# Nanobody mutations against bacterial (S)-2-haloacid dehalogenase

The target is bacterial (S)-2-haloacid dehalogenase: MPQRVIVFDVNETLLDLGGLDQPFQEVFGDTQAKSQWFAQLLNLALTVTIVEDYRDFSALGRTALELVAARHGLRLAEGQIKRILEQMQHLSPHADARPSLERLQAAGFRLAALTNSIPVVAQAQLHNAGLAPFFEAILSVDETRRFKPAPEPYRMAAQRLQVNTSDLRMVAVHDWDVIGAMAAGCQGAFVARGGIAFNALAPQPDVFETTLEAIAETIVRVDG

The starting nanobody, numbered sequentially, is: QVQLQESGGGLVQAGGSLRLTCALSERISSTYSLGWFRQPPGKEREFVASLLWGLGFAHYTDSVKGRFTISRDNAENTLYLQMNSLKTEDTAVYYCAASKVWIVKGERLFDYWGQGTQVTVSS

All structures and binding effects here are computed rather than measured, so they may be mistaken.

## 1. V104R/L109Q

The starting nanobody is our baseline. In its CDR3, V104 rests on target F135 and makes a backbone hydrogen bond with E136, while L109 lies against target E136, L161 and Q162. V104R/L109Q is predicted to weaken binding greatly and is dropped. No reliable pose emerges, though losing nonpolar packing at either position is a plausible cause.

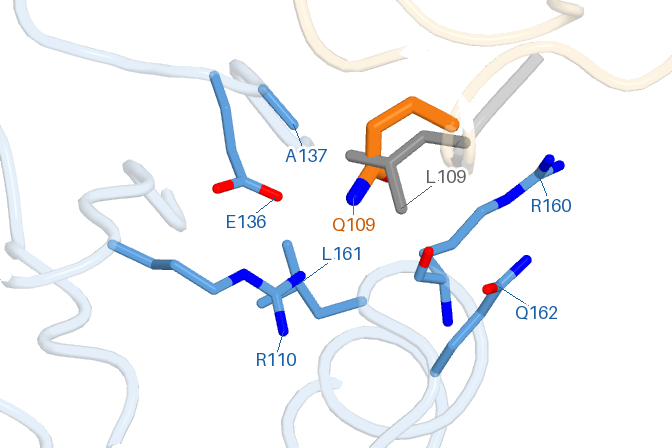
L109Q laid onto the baseline pose, with the old side chain gray, the new one orange and target residues including E136, L161 and Q162 blue. Each close-up shows one of several predicted models, with close polar atoms joined by dashes; the text counts only contacts that most of the models share.

## 2. L52N/L109Y

This variant puts asparagine in place of L52, a CDR2 residue touching target Q123, and tyrosine in place of L109, beside target L161. It comes out far behind in the prediction, and the baseline stays. Its placement is uncertain. The ring may be too bulky at 109, but the mutations cannot be judged separately.

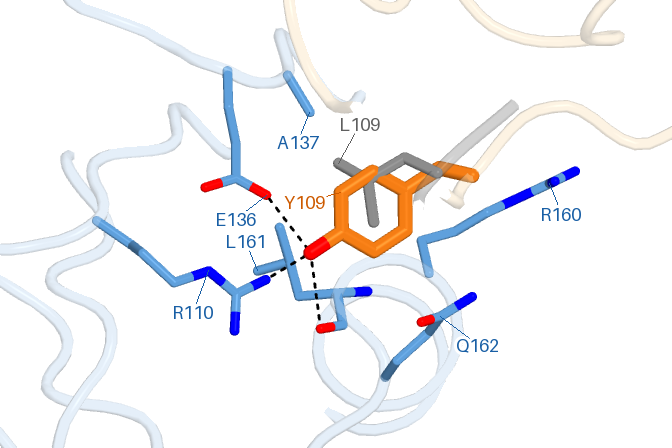
L109Y beside target E136, L161 and Q162.

## 3. L55W/W102H

Binder L55 touches target V120, and W102 lies against target Q123, A132 and I138, pairing its backbone with that of I138. L55W/W102H is predicted to weaken binding sharply and is discarded. Without a dependable pose, I can only suggest that tryptophan crowds position 55 or that the small, polar histidine covers I138 poorly.

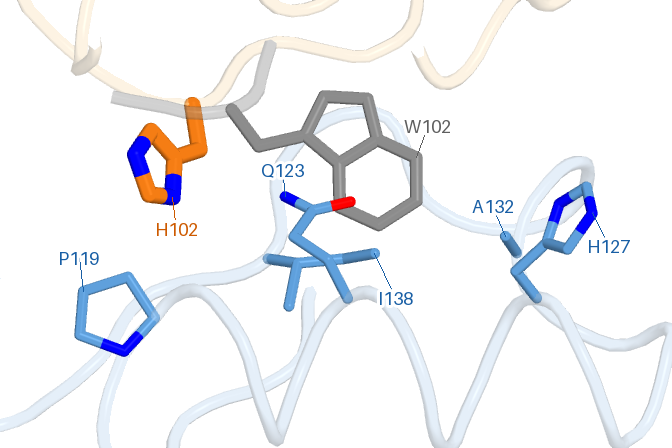
W102H with target Q123, H127, A132 and I138.

## 4. H59L/R108N

Binder H59 sits on target P133. R108 forms a salt bridge with target E136, leans against the like-charged R110 and hydrogen-bonds to Q162 through its backbone. H59L/R108N falls behind in the prediction and is not kept. The new contacts are unresolved, although asparagine could not preserve the salt bridge.

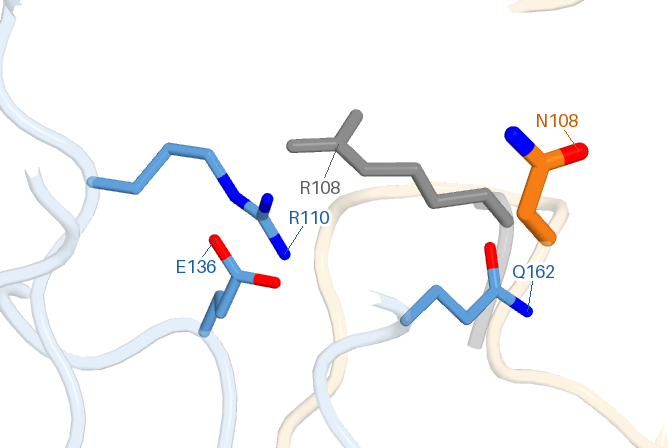
R108N near target R110, E136 and Q162.

## 5. F57N/K105V

The ring of binder F57 covers target A124 and H127, while K105 touches target E136 and hydrogen-bonds to the P133 backbone. F57N/K105V is predicted to weaken binding severely, so the baseline holds. The variant cannot be placed reliably. Losing either the aromatic surface or lysine's reach could be responsible.

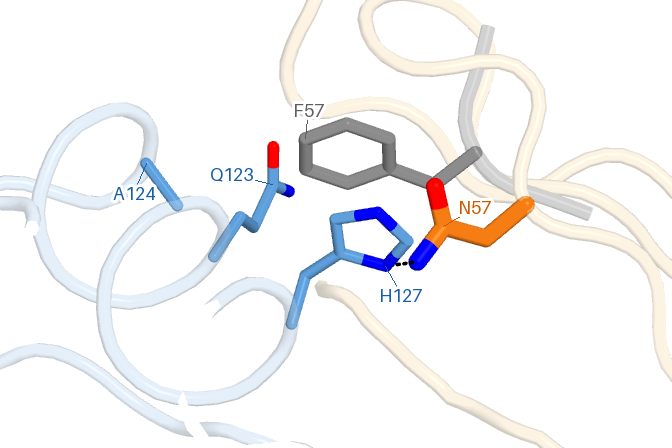
F57N facing target Q123, A124 and H127.

## 6. V101M/R108H

Methionine replaces V101, which rests against target R160, and histidine replaces R108, the salt-bridge partner of target E136. The pair comes out behind in the prediction and is set aside. There is no trustworthy geometry to explain this, but histidine, short and mostly neutral, may substitute poorly for arginine.

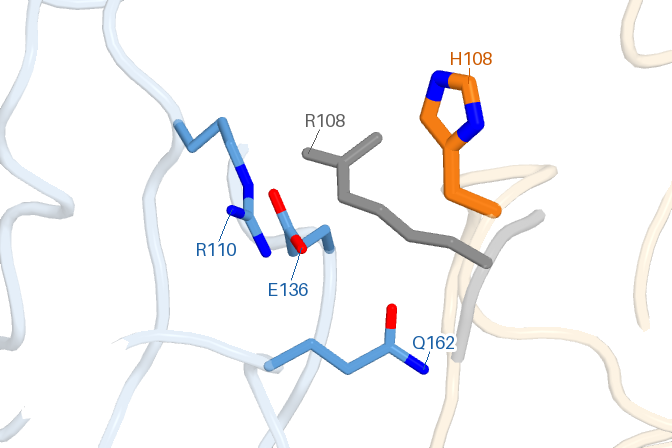
R108H near target R110, E136 and Q162.

## 7. V104P/R108K

Both binder residues engage target E136, V104 through its backbone and R108 through its charge. V104P/R108K leaves predicted binding about unchanged, and the baseline is retained.

P104, which has no amide hydrogen, loses the backbone bond but settles against target A132 and I138. K108 only grazes target Q162. Binder L55 also loses target V120, and K105 its bond to target P133. The new nonpolar packing may offset these losses.

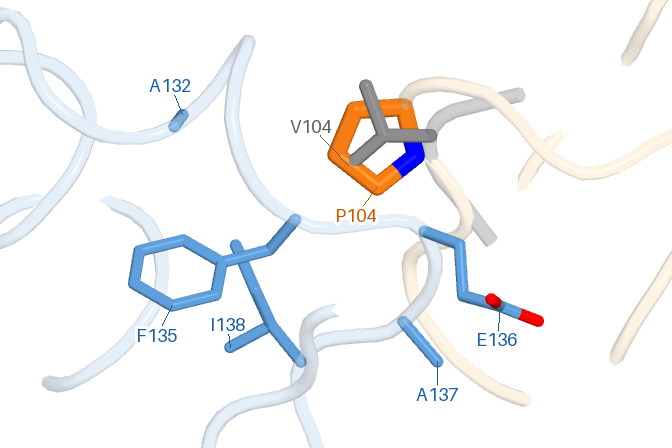
V104P among target A132, F135, E136 and I138.

## 8. F57S/V104T

Here serine replaces F57, over target A124 and H127, and threonine replaces V104, against target F135. The variant is predicted to weaken binding and goes no further. No clear pose results, but both mutations trade hydrophobic surface for a hydroxyl, which may be costly to bury.

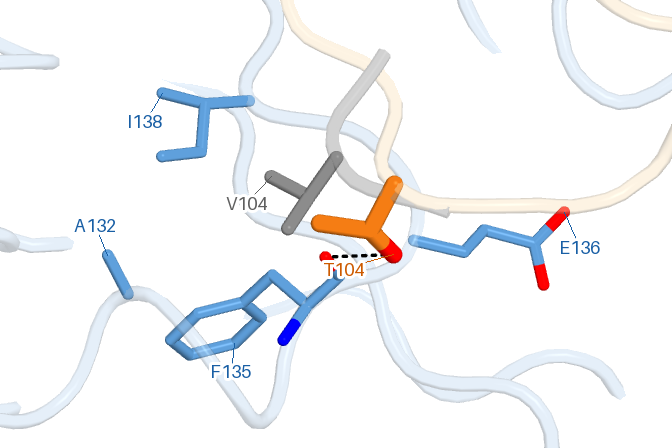
V104T among target A132, F135, E136 and I138.

## 9. L52H/V104R

Binder L52, next to target Q123, becomes histidine, and V104, on target F135, becomes arginine. This lands far behind in the prediction, leaving the starting design as baseline. The binding mode is again uncertain. Both V104R variants fare badly, suggesting that a long, charged side chain suits this nonpolar patch poorly, though neither isolates it.

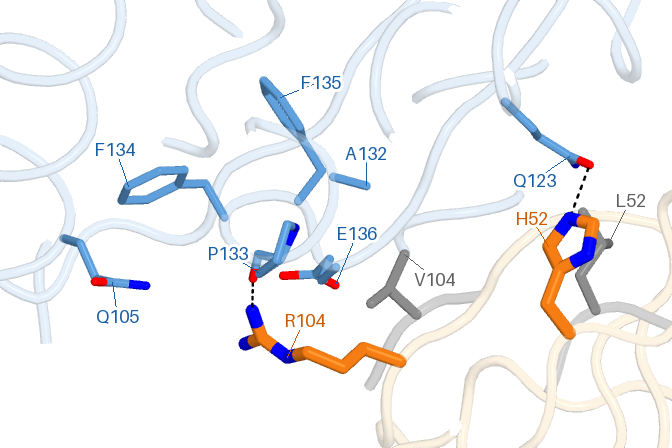
L52H/V104R with target residues including Q123, F135 and E136.

## 10. W102Y/D111E

Binder W102 spans target Q123, A132 and I138, and D111 forms a salt bridge with target R160. W102Y/D111E is predicted to strengthen binding and becomes the baseline.

Y102 gives up A132 but keeps Q123 and I138, including the backbone bond, while E111 preserves the bridge. The contacts hardly explain the gain. Perhaps the smaller ring fits more easily, or the longer acid reaches R160 with less strain.

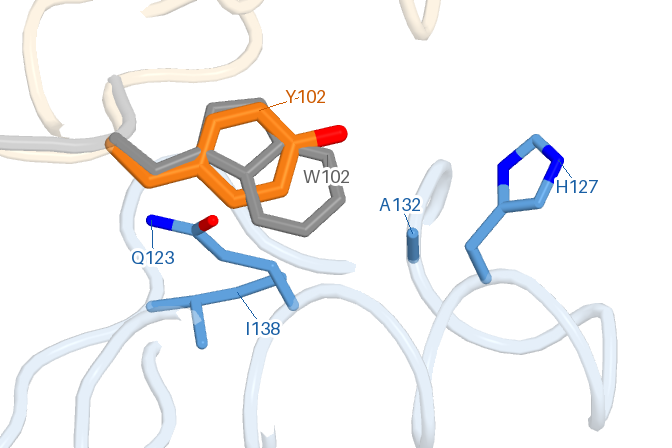
W102Y with target Q123, H127, A132 and I138.

## 11. F57T/I103W

In the new baseline, F57 lies along target Q123, A124 and H127, and I103 touches target A137. F57T/I103W comes out far behind in the prediction and is dropped. Its contacts cannot be read with confidence. Every variant lacking a ring at 57 has lost ground, suggesting that the ring matters, although tryptophan might also crowd position 103.

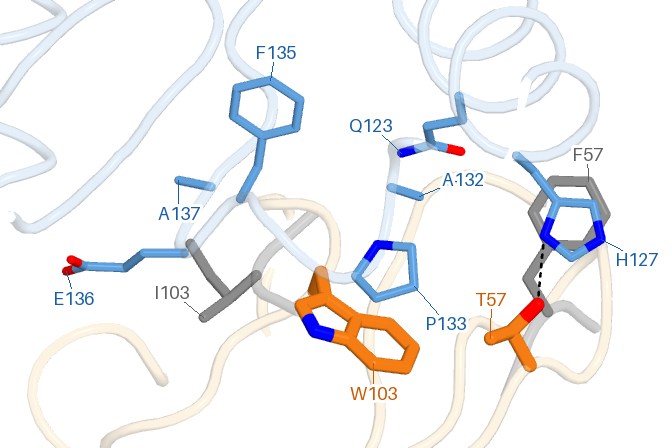
F57T/I103W with target residues including Q123, H127 and A137.

## 12. F57Y/V104I

F57, on the same target helix, gains a hydroxyl, and V104, against target F135 and E136, gains a carbon. F57Y/V104I comes out ahead in the prediction, and both mutations are carried forward.

Y57 retains the ring's contacts. I104 keeps the backbone bond to E136 and now reaches target A132 and I138 as well as F135. Fuller hydrophobic packing is a likely reason, though the tyrosine may contribute.

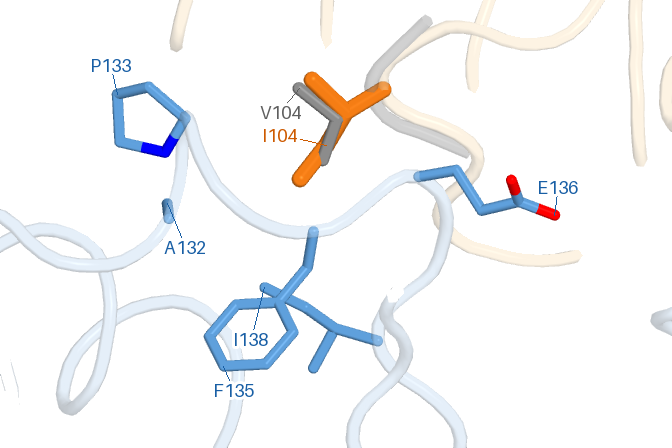
V104I among target A132, F135, E136 and I138.

## 13. R108Y/E111K

By now binder R108 holds target Q162 through its backbone, without its original salt bridge, and E111 pairs with target R160. R108Y/E111K is predicted to weaken binding greatly and is rejected.

Y108 keeps the backbone bond, leans on target R110 and hydrogen-bonds to R110 and E136. K111, however, loses the bridge and merely brushes Q162, while binder T31 leaves target P119. Reversing the charge near R160 probably outweighs the new bonds.

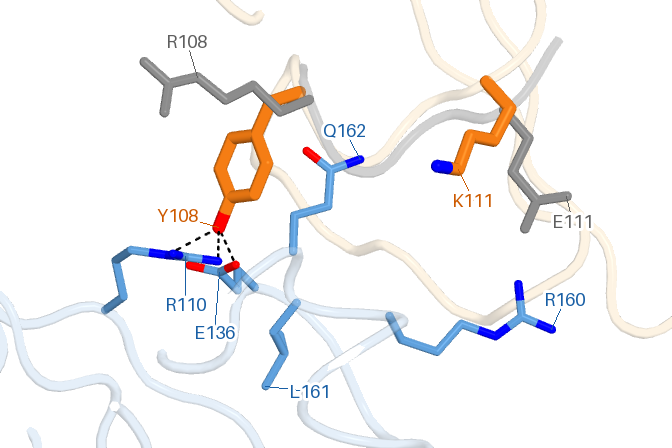
R108Y/E111K with target R110, E136, R160 and Q162.

## 14. S99D/I104L

Binder S99 makes only glancing contact with target R160, and I104 nestles among target A132, F135 and I138. S99D/I104L finishes far behind in the prediction, so the baseline stands.

D99 gains a salt bridge to R160, but E111 loses its own. L104 keeps the backbone bond and touches target A132, E136, A137 and I138, but no longer F135. Binder L109 picks up target Q162. Competition between the acids, or leucine's different branching, may explain the setback.

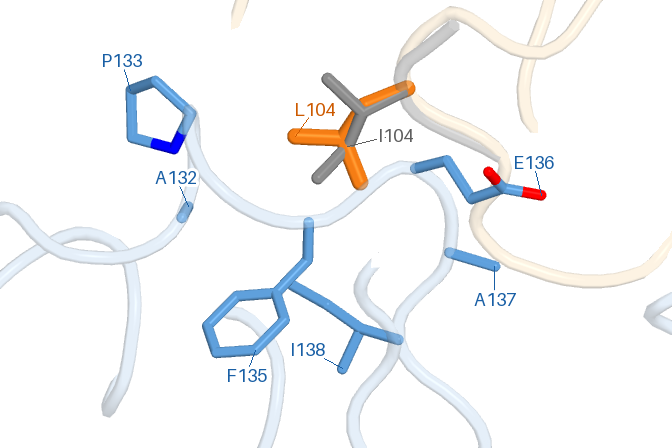
I104L among target A132, F135, E136, A137 and I138.

## 15. L52S/K100E

Binder L52 rests against target Q123, while K100 just reaches the like-charged target R160. L52S/K100E is predicted to strengthen binding and takes over as baseline.

S52 hydrogen-bonds to Q123, and E100 bridges to R160 without displacing E111. Binder L55 now also touches Q123, and K105 pairs its backbone with that of target E136. Turning repulsion into attraction probably helps, as may giving the glutamine a polar partner.

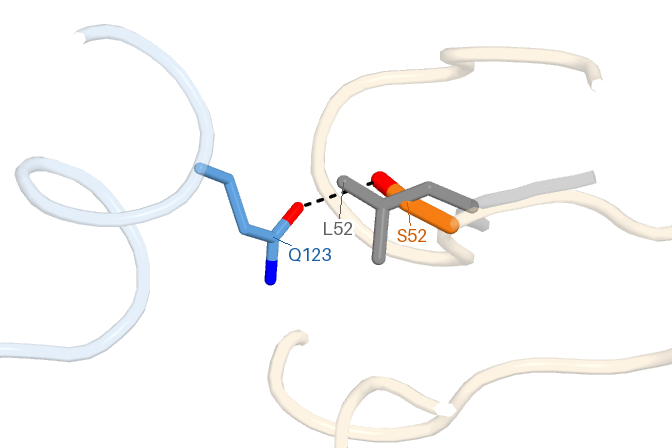
L52S beside target Q123.

## 16. Y102S/I104K

Binder Y102 contacts target Q123, H127 and I138, hydrogen-bonding to H127 and the I138 backbone, and I104 covers the nonpolar patch at target F135. Y102S/I104K comes out far behind in the prediction and is not adopted. No convincing pose remains. Removing the ring and bringing a charge to that patch probably disrupts the central packing.

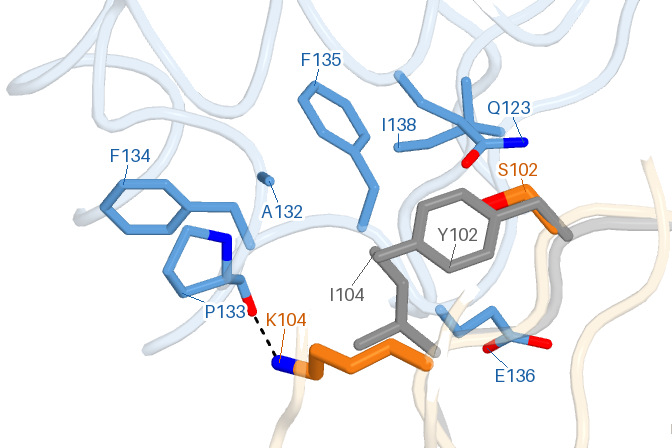
Y102S/I104K with target residues including Q123, A132, F135 and I138.

## What the target wants

The best design is variant 15, which carries L52S/F57Y/K100E/W102Y/V104I/D111E. It is far ahead of the start in the prediction, with a confidently modelled interface.

Its sequence is: QVQLQESGGGLVQAGGSLRLTCALSERISSTYSLGWFRQPPGKEREFVASLSWGLGYAHYTDSVKGRFTISRDNAENTLYLQMNSLKTEDTAVYYCAASEVYIIKGERLFEYWGQGTQVTVSS

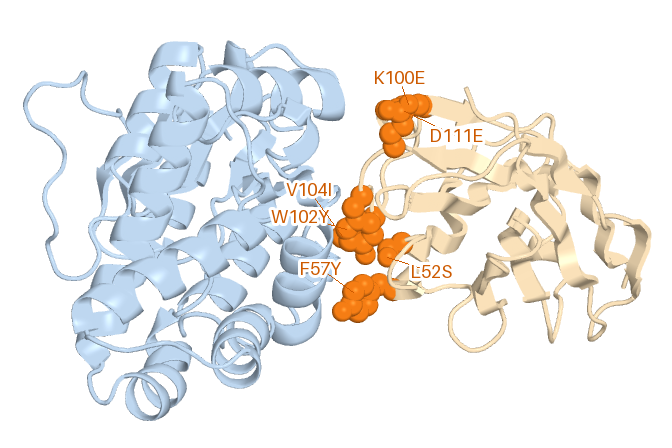
The final complex, with the target pale blue, the binder pale orange and the mutated side chains as orange spheres.

Because the mutations come in pairs, individual preferences are inferences. The predictions favor a CDR3 whose backbone pairs with target E136 and I138, with tyrosine at 102 and isoleucine at 104 supplying the packing. They also favor glutamates at binder positions 100 and 111 around target R160.

In CDR2, they favor an aromatic ring at 57 against target A124 and H127, and a small hydrogen-bonding residue at 52 for target Q123. Binder T31, L55, H59, V101, K105, R108 and L109 complete the interface unchanged.

The predictions disfavor variants that put polar or charged residues at 104, remove the ring at 57 or 102, replace L109 with glutamine or tyrosine, or break the bridge from E111 to target R160, even when new contacts appear elsewhere.